Editing a minibinder against the UPF0235 protein E6I75_10040

The target was the UPF0235 protein E6I75_10040 from a Chloroflexota bacterium.

Target sequence: MLRLAVLAHPAARVERVELLDDASLGVWVRARPVEGQANVAIERAIALALGLRSRQVRMVGGSTSRRKIVEIDLPSRAVLEDRLGTRPTT

Starting minibinder sequence: QRRPRLSPDDVMFIAAYAYIEYYRRRGDREGLRRAYRAFLRAVRREPPDDPEAAREIERLFREALAQ

The predicted pose of the binder on its target:
């Protein structure tokens, strides 16, 4: 299990996940920053970008803040970086 | 090429969490205490725009030190 810092960008035109620094993600979602909706969208977006199931990504901190902590069911940061570099198509 | 997109609160959060995870994974409790003290000094020098940001980071430090 990995724990990563997330900087959330709700109400974005395009959804994406980007590695910002060694241990953090930038996450853009179309969902508005309304009570929990953005949180679910963020978990889903990270899972999609990494080729994981939704329950393999869980928000564990920062529920009302755009600065969040997520837990991801991957063995290492190296595996995460590899998956972001080889995004699934279609 | 530099892209100044991060707020001071964002930079503080990312940096603090990176230090917490670095020392936590290594079991380096003294390093974690040093990082916590450095965080407190940084907050005193540049208080965050959102005080919840600092409180959340402080909670993360305390949780890591309690393990």

All structures and effects on binding described here were computed, and none was tested by experiment.

The first design combined the binder edits F13A, Y17F and E21F, which appeared to impair predicted binding relative to the starting sequence, the initial baseline. In the binder's first helix, F13 had rested against target A5, R67, K68 and I69, Y17 had lain against target R3, L4 and I69, and E21 had only grazed target R3. The variant could not be placed reliably on the target. Shrinking F13 to a methyl group may have left a gap, but the edits were not separated, and all were discarded.

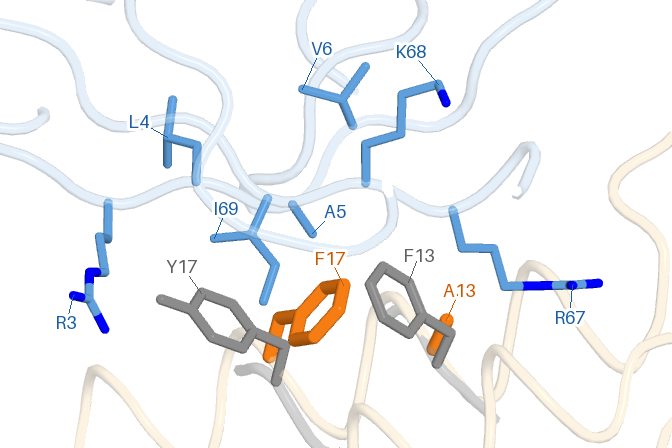
Y17F and F13A are shown with old side chains in gray, new ones in orange, and target residues including R3, A5, R67 and I69 in blue. Only one of the repeated predictions is pictured each time, with dashes for its possible hydrogen bonds; some don't hold up in repeat predictions, and the text doesn't count them.

With F13I alone, predicted engagement of the target waned. No dependable arrangement of the complex emerged, and the baseline kept F13. Isoleucine is hydrophobic but branches close to the backbone, so the surface around target A5 and R67 to I69 probably needed the reach and flat face of the ring.

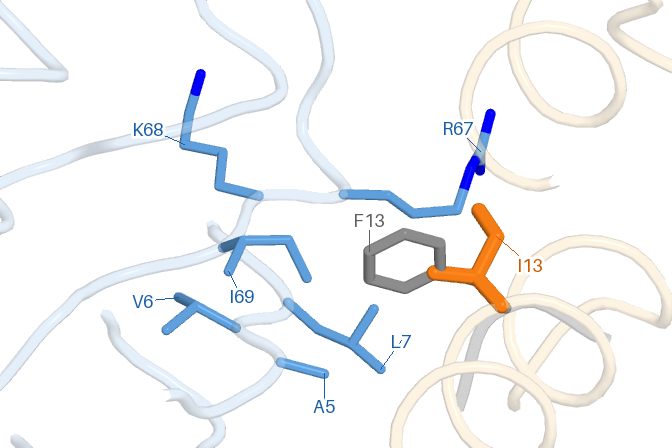
F13I is overlaid on the earlier pose beside target A5, R67, K68 and I69.

When D10S and Y17P were made, modeled binding was likely to be poorer. Binder D10, in the first helix, had touched target L7 and formed salt bridges with target R66 and R67. Serine lacks that charge, while proline at position 17 would be expected to disturb the helix. Either could explain why the variant's position was uncertain, and neither edit was kept.

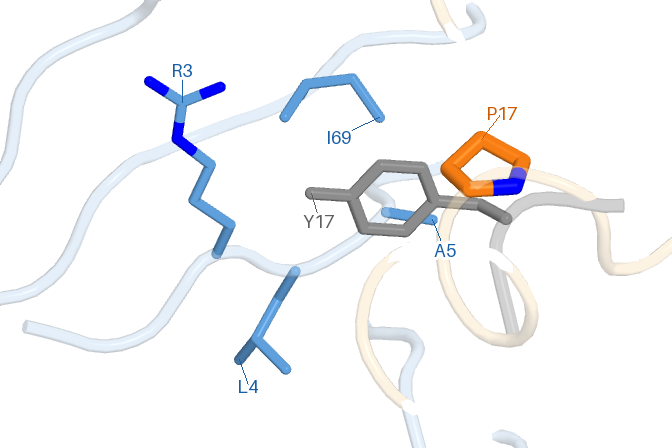
Y17P is overlaid on the earlier pose near target R3, L4, A5 and I69.

Next to the baseline, the design with S7V and I14F was predicted to bind worse. Binder S7, in a loop, had brushed target R66 and R67, and I14, in the first helix, had leaned on target S24. The edits removed a hydroxyl near the arginines and added a bulky ring, but without a trustworthy model of the complex the cause stayed open. The baseline stood.

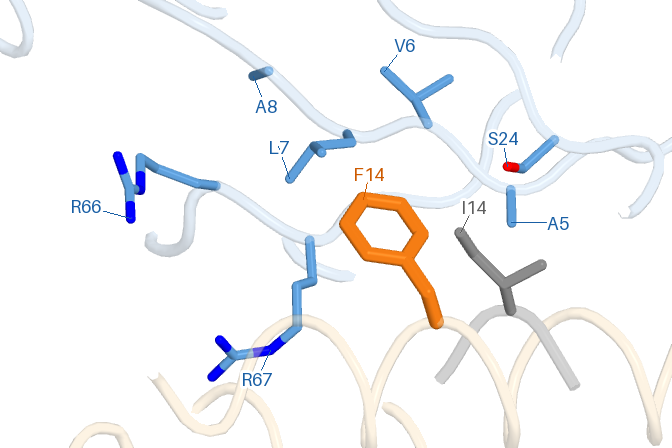
I14F is shown with target residues including A5, L7 and S24.

What I14L produced was tighter predicted binding. Whereas isoleucine had met target S24, leucine settled against target L7, a more natural partner for a hydrocarbon side chain. Elsewhere, binder S7 gained a hydrogen bond to target R67, binder D50 gained one to target S65, and binder Y17 reached target A23. Moving the side chain's branch outward may thus have let the whole binder sit more snugly. This design became the baseline.

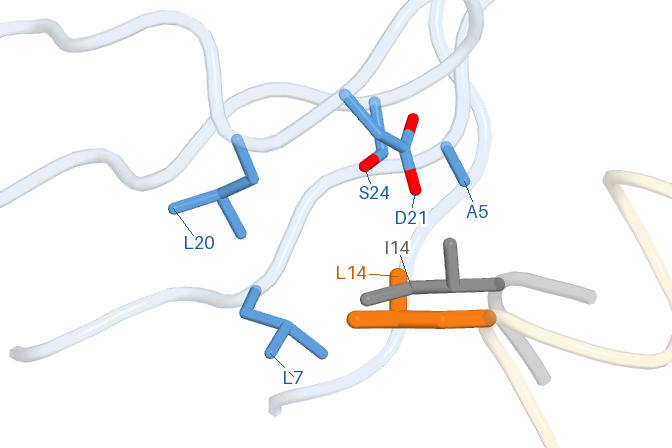
I14L is shown among target A5, L7, L20, D21 and S24.

R2K with D9Q appeared to impair predicted binding severely. The binder's loop residue R2 had made no lasting contact, but D9, in the first helix, had formed a salt bridge with target R67. Losing a negative charge beside that arginine was a plausible cause, although the variant had no clear binding orientation and D9Q was not tried alone. Both edits were dropped.

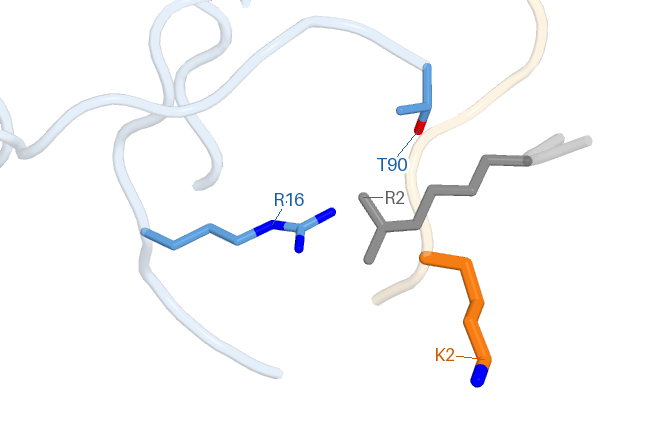
R2K is overlaid on the earlier pose with target R16 and T90.

With R5P, Y17F and R62E, predicted engagement persisted essentially unchanged. Binder positions 5 and 62 had no stable partner before or after. F17 lost tyrosine's hydrogen bond to the backbone of target R3 but still covered target R3, L4, A5, A23 and I69. Other shifts may have canceled out: for example, binder E21 gained a salt bridge to target R3, while binder S7 lost its bond to target R67 and F13 withdrew from target A5 and K68. The baseline was retained.

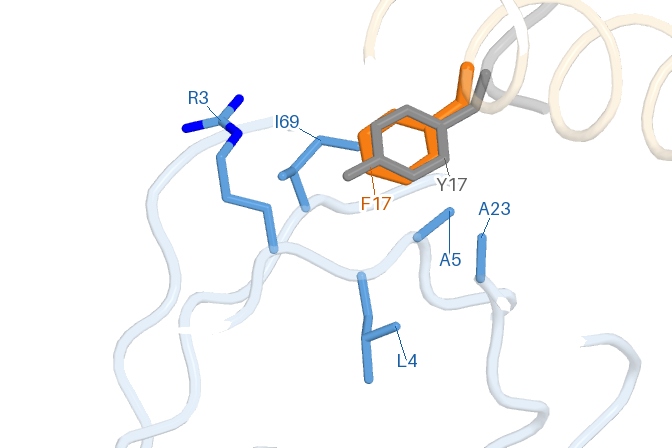
Y17F is shown against target R3, L4, A5, A23 and I69.

When Y17F was instead paired with E56L, modeled binding was likely to be better. F17 again kept the ring's contacts without the hydrogen bond. In the binder's third helix, E56 had touched target G61, and L56 now reached target I69 as well. Binder R59 also gained a hydrogen bond to the backbone of target V60. Covering an isoleucine with a nonpolar side chain is generally favorable and may have contributed, though E56L was not isolated. Both edits entered the baseline.

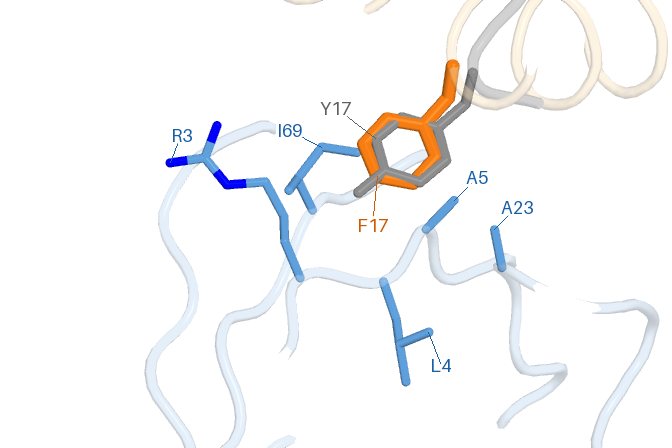
Y17F is shown beside target R3, L4, A5, A23 and I69.

Compared with that baseline, the F13L design was predicted to bind far worse. Binder F13 had been lying across target R67, K68 and I69, and with leucine no convincing complex was found. As isoleucine had also fallen short, hydrophobicity alone seemed insufficient at this position. F13 stayed.

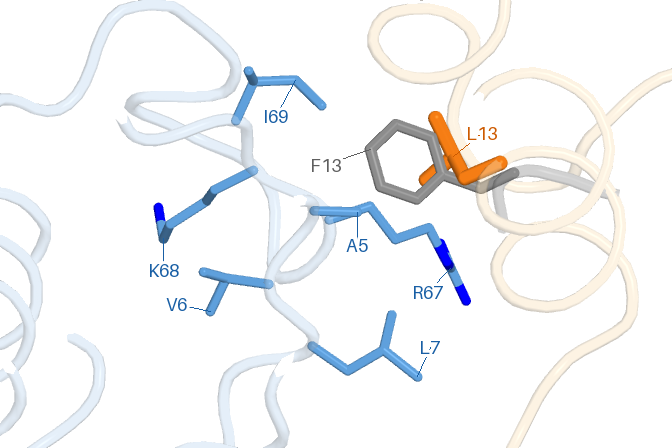
F13L is overlaid on the earlier pose near target A5, R67, K68 and I69.

Together, R5P, A18R and R25E produced tighter predicted binding. None of these binder positions had held a steady contact, and P5 still did not. In the first helix, however, R18 now formed a salt bridge with target D21, and E25 formed one with target R77. The binder's own R3 also paired with target E18. Matching opposite charges around the nonpolar contacts probably helped, although each edit's share was unknown. All three were carried forward.

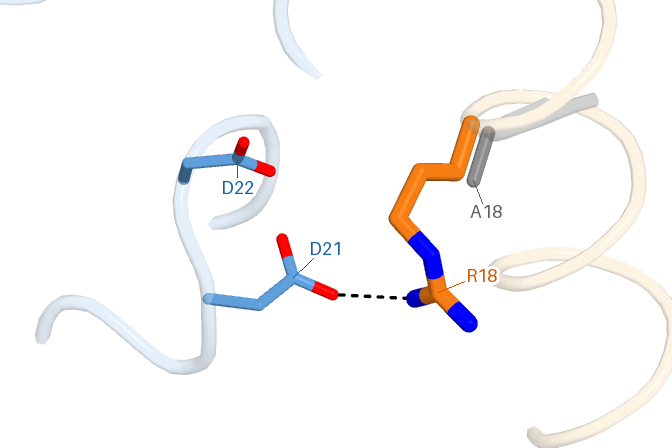
A18R is shown with target D21 and D22.

The combination of D10P, R24Q and A53G appeared to impair predicted binding greatly. Binder D10 had bridged to target R66 and R67, R24 had stood near the like-charged target R3, and A53, in the third helix, had nestled against target R67. The variant could not be positioned with confidence. Any relief of repulsion was presumably outweighed by the lost acid or by placing proline and glycine in helices, and the edits were set aside.

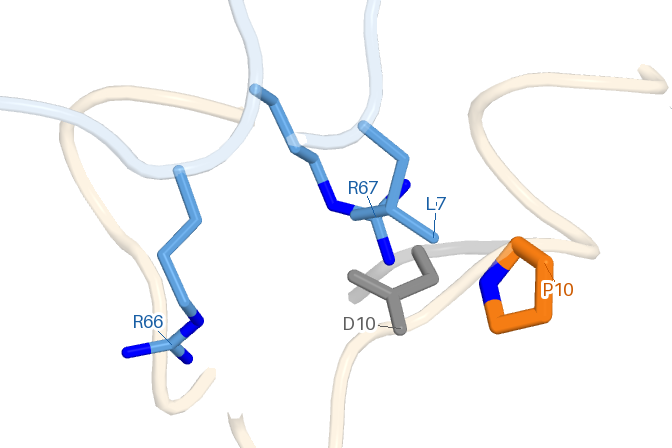
D10P is shown with target L7, R66 and R67.

Predicted engagement by the design with P4Q, L14Y and E63A waned sharply. Y14 kept leucine's contact with target L7, added a hydrogen bond to its backbone and reached target A5. Binder positions 4 and 63 gave up only glancing contacts, while F13 lost target K68 and R59 lost its bond to target V60. The larger ring may have unsettled the fit, but the contacts did not clearly explain so large a decline. The baseline was unchanged.

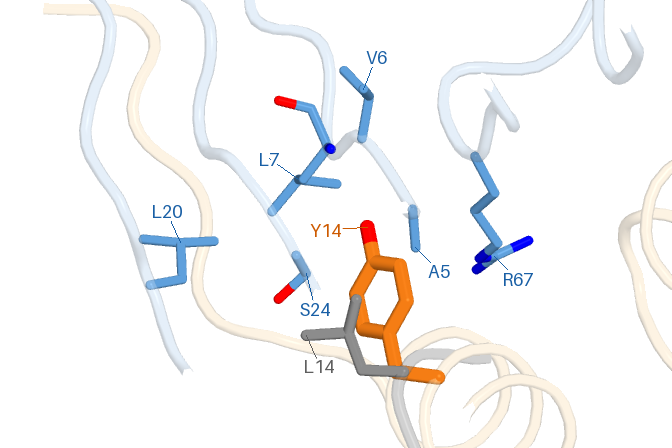
L14Y is shown with target residues including A5, V6 and L7.

Once S7T, D10T and F17Y were made, modeled binding was likely to be much poorer. T7 preserved the hydrogen bond to target R67, and Y17 recovered the one to the backbone of target R3. T10, however, offered only a hydrogen bond to target R67 in place of salt bridges to R66 and R67, and binder L14 lost touch with target L7. The design was rejected. Like the earlier replacements of D10, it suggested that the charge mattered, though other edits were present each time.

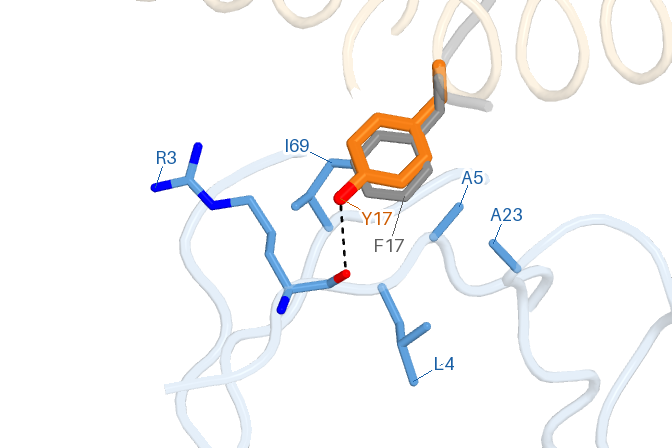
F17Y is shown against target R3, L4, A5, A23 and I69.

Next to the baseline, the design with F17L and E21I was predicted to bind better. L17 held on to target R3, L4 and A5 while giving up A23 and I69. E21 had only skimmed target R3, and I21 made similarly faint contact with target R3, A23 and R77. Binder L14 additionally reached target S24. The contacts did not readily account for the gain, though they suggested that position 17 could do without a ring. Both edits joined the baseline.

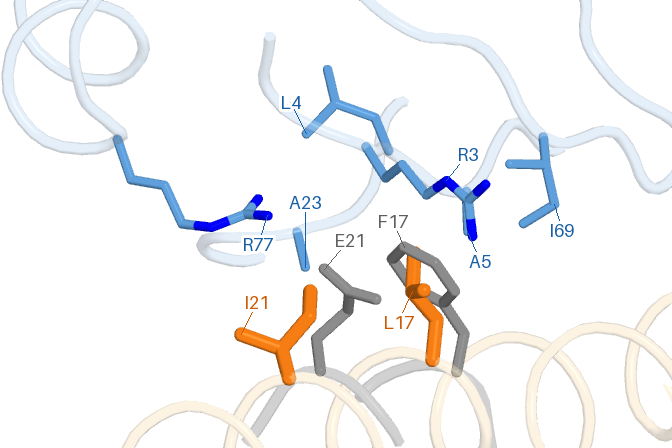
F17L and E21I are shown with target R3, L4, A5, A23, I69 and R77.

What Q1L and E63D produced was weaker predicted binding. Binder Q1 had made a backbone hydrogen bond to target R16, and E63, in the third helix, had by now formed a salt bridge with target R3. Neither replacement kept a stable contact, and binder R59 lost its bond to target V60. Aspartate has glutamate's charge but may have been too short to reach. Neither edit was adopted.

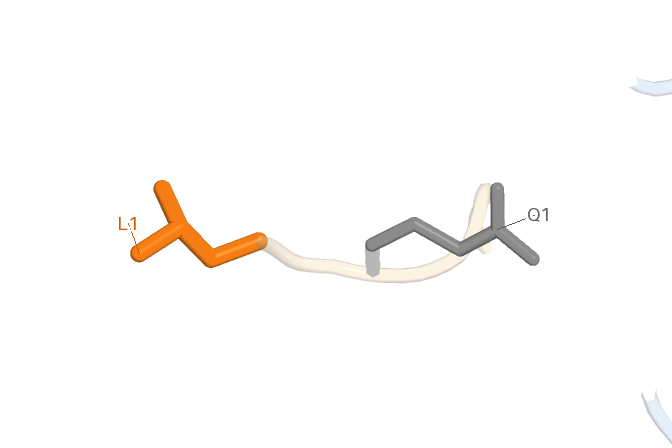
Q1L is shown with the old binder overlaid on the new pose and no target residue near enough to draw.

Q1Y with D9Y appeared to impair predicted binding. At the binder's tip, Y1 merely brushed target R16 and T89, without the earlier backbone hydrogen bond. Y9 lay against target R67, which D9 had only grazed in this baseline. That extra contact may not have made up for the lost bond or the lost negative charge near an arginine, and the baseline remained.

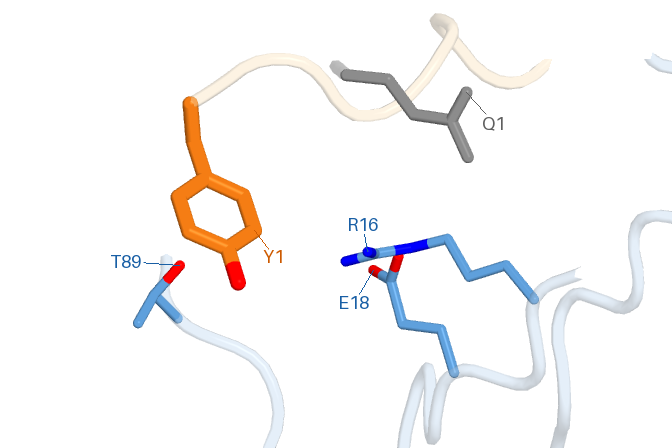
Q1Y is shown near target R16, E18 and T89, with the old binder overlaid on the new pose.

With I21Y and L56E, predicted engagement fell steeply. Y21 turned a faint contact with target R3 into a closer one with a hydrogen bond to its backbone, but binder L17 slipped off target L4 and R18 no longer lay against target D21. E56 kept target G61 and lost I69. This fitted a preference for nonpolar cover over I69, although crowding by the tyrosine could also have contributed. Both edits were discarded.

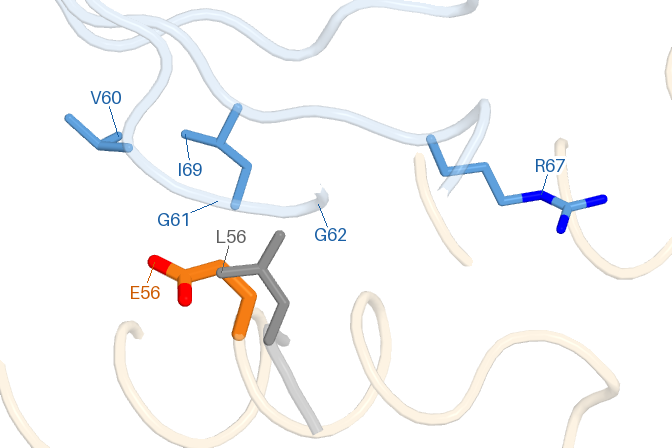
L56E is shown with target V60, G61, G62, R67 and I69.

When D9Q, F13Q and E52F were made, modeled binding was likely to be far poorer. Binder D9 had been only marginally in contact, but F13 had covered target A5 and R67 to I69. E52, in the third helix, had hydrogen-bonded to the backbone of target S63, T64 and S65 and to the T64 side chain. Phenylalanine cannot supply those bonds, and glutamine is a polar substitute for a nonpolar ring, so either change could explain the absence of a well-defined complex. None of the edits was kept.

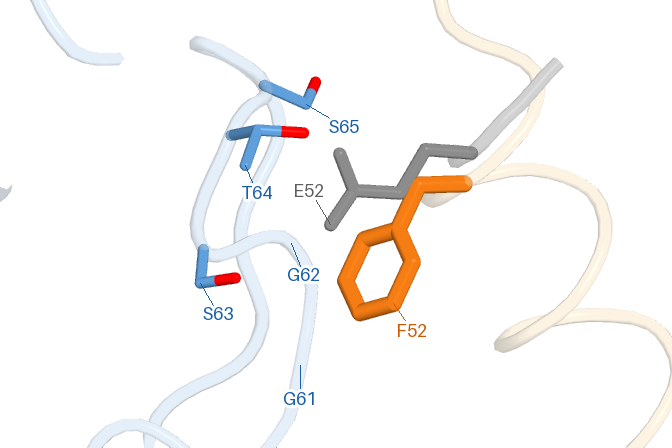
E52F is overlaid on the earlier pose beside target G61 through S65.

Against the baseline, the design with R18A and E63V was predicted to bind far worse. Binder R18 had formed salt bridges with target D21 and D22, and E63 with target R3. Small nonpolar side chains can replace neither interaction, which may be why the binder found no reliable position. The two losses were not separated, and the baseline stood.

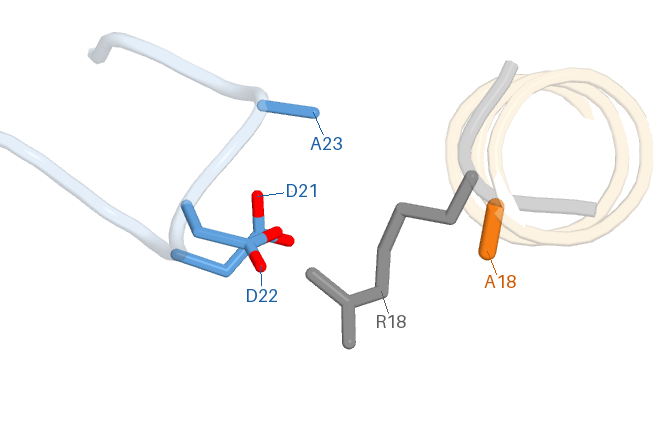
R18A is overlaid on the earlier pose with target D21, D22 and A23.

The best design overall was therefore the one completed by F17L and E21I. Relative to the start it carried R5P, I14L, Y17L, A18R, E21I, R25E and E56L, and it was predicted to bind far better, with a confidently modeled interface.

Final minibinder sequence: QRRPPLSPDDVMFLAALRYIIYYRERGDREGLRRAYRAFLRAVRREPPDDPEAARLIERLFREALAQ

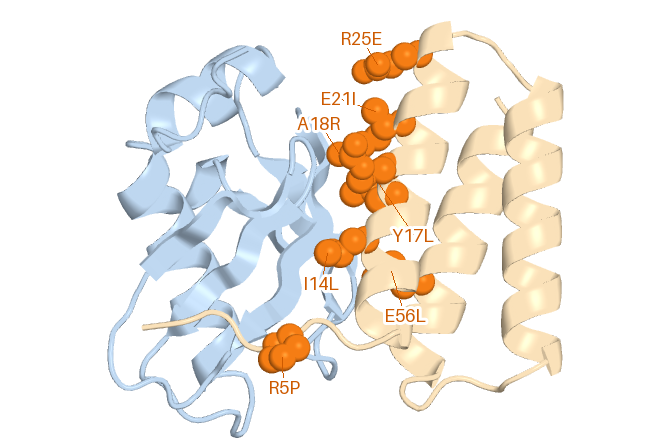
The final complex is shown with the target in pale blue, the binder in pale orange, and side chains that differ from the start as orange spheres.

The predictions favored a binder that laid a nonpolar face across the target's strands around A5, L7 and I69. The clearest evidence, from single edits, was for phenylalanine at binder position 13 and leucine at 14. Combined edits supported leucine at 17 with isoleucine at 21, and leucine at 56, which joined binder L60 over target I69.

Around that face, the favored designs matched the target's polar groups: binder D10 and D50 at the basic R66 and R67 patch, R18 at target D21 and D22, E63 at target R3, and E52 at the target's S63 to S65 loop. These roles were inferred from contacts and grouped edits. The predictions argued against aliphatic substitutes at position 13 and, less directly, against aromatic rings at 14, proline or glycine within the contacting helices, and neutralizing or shortening the charged side chains that reached the target.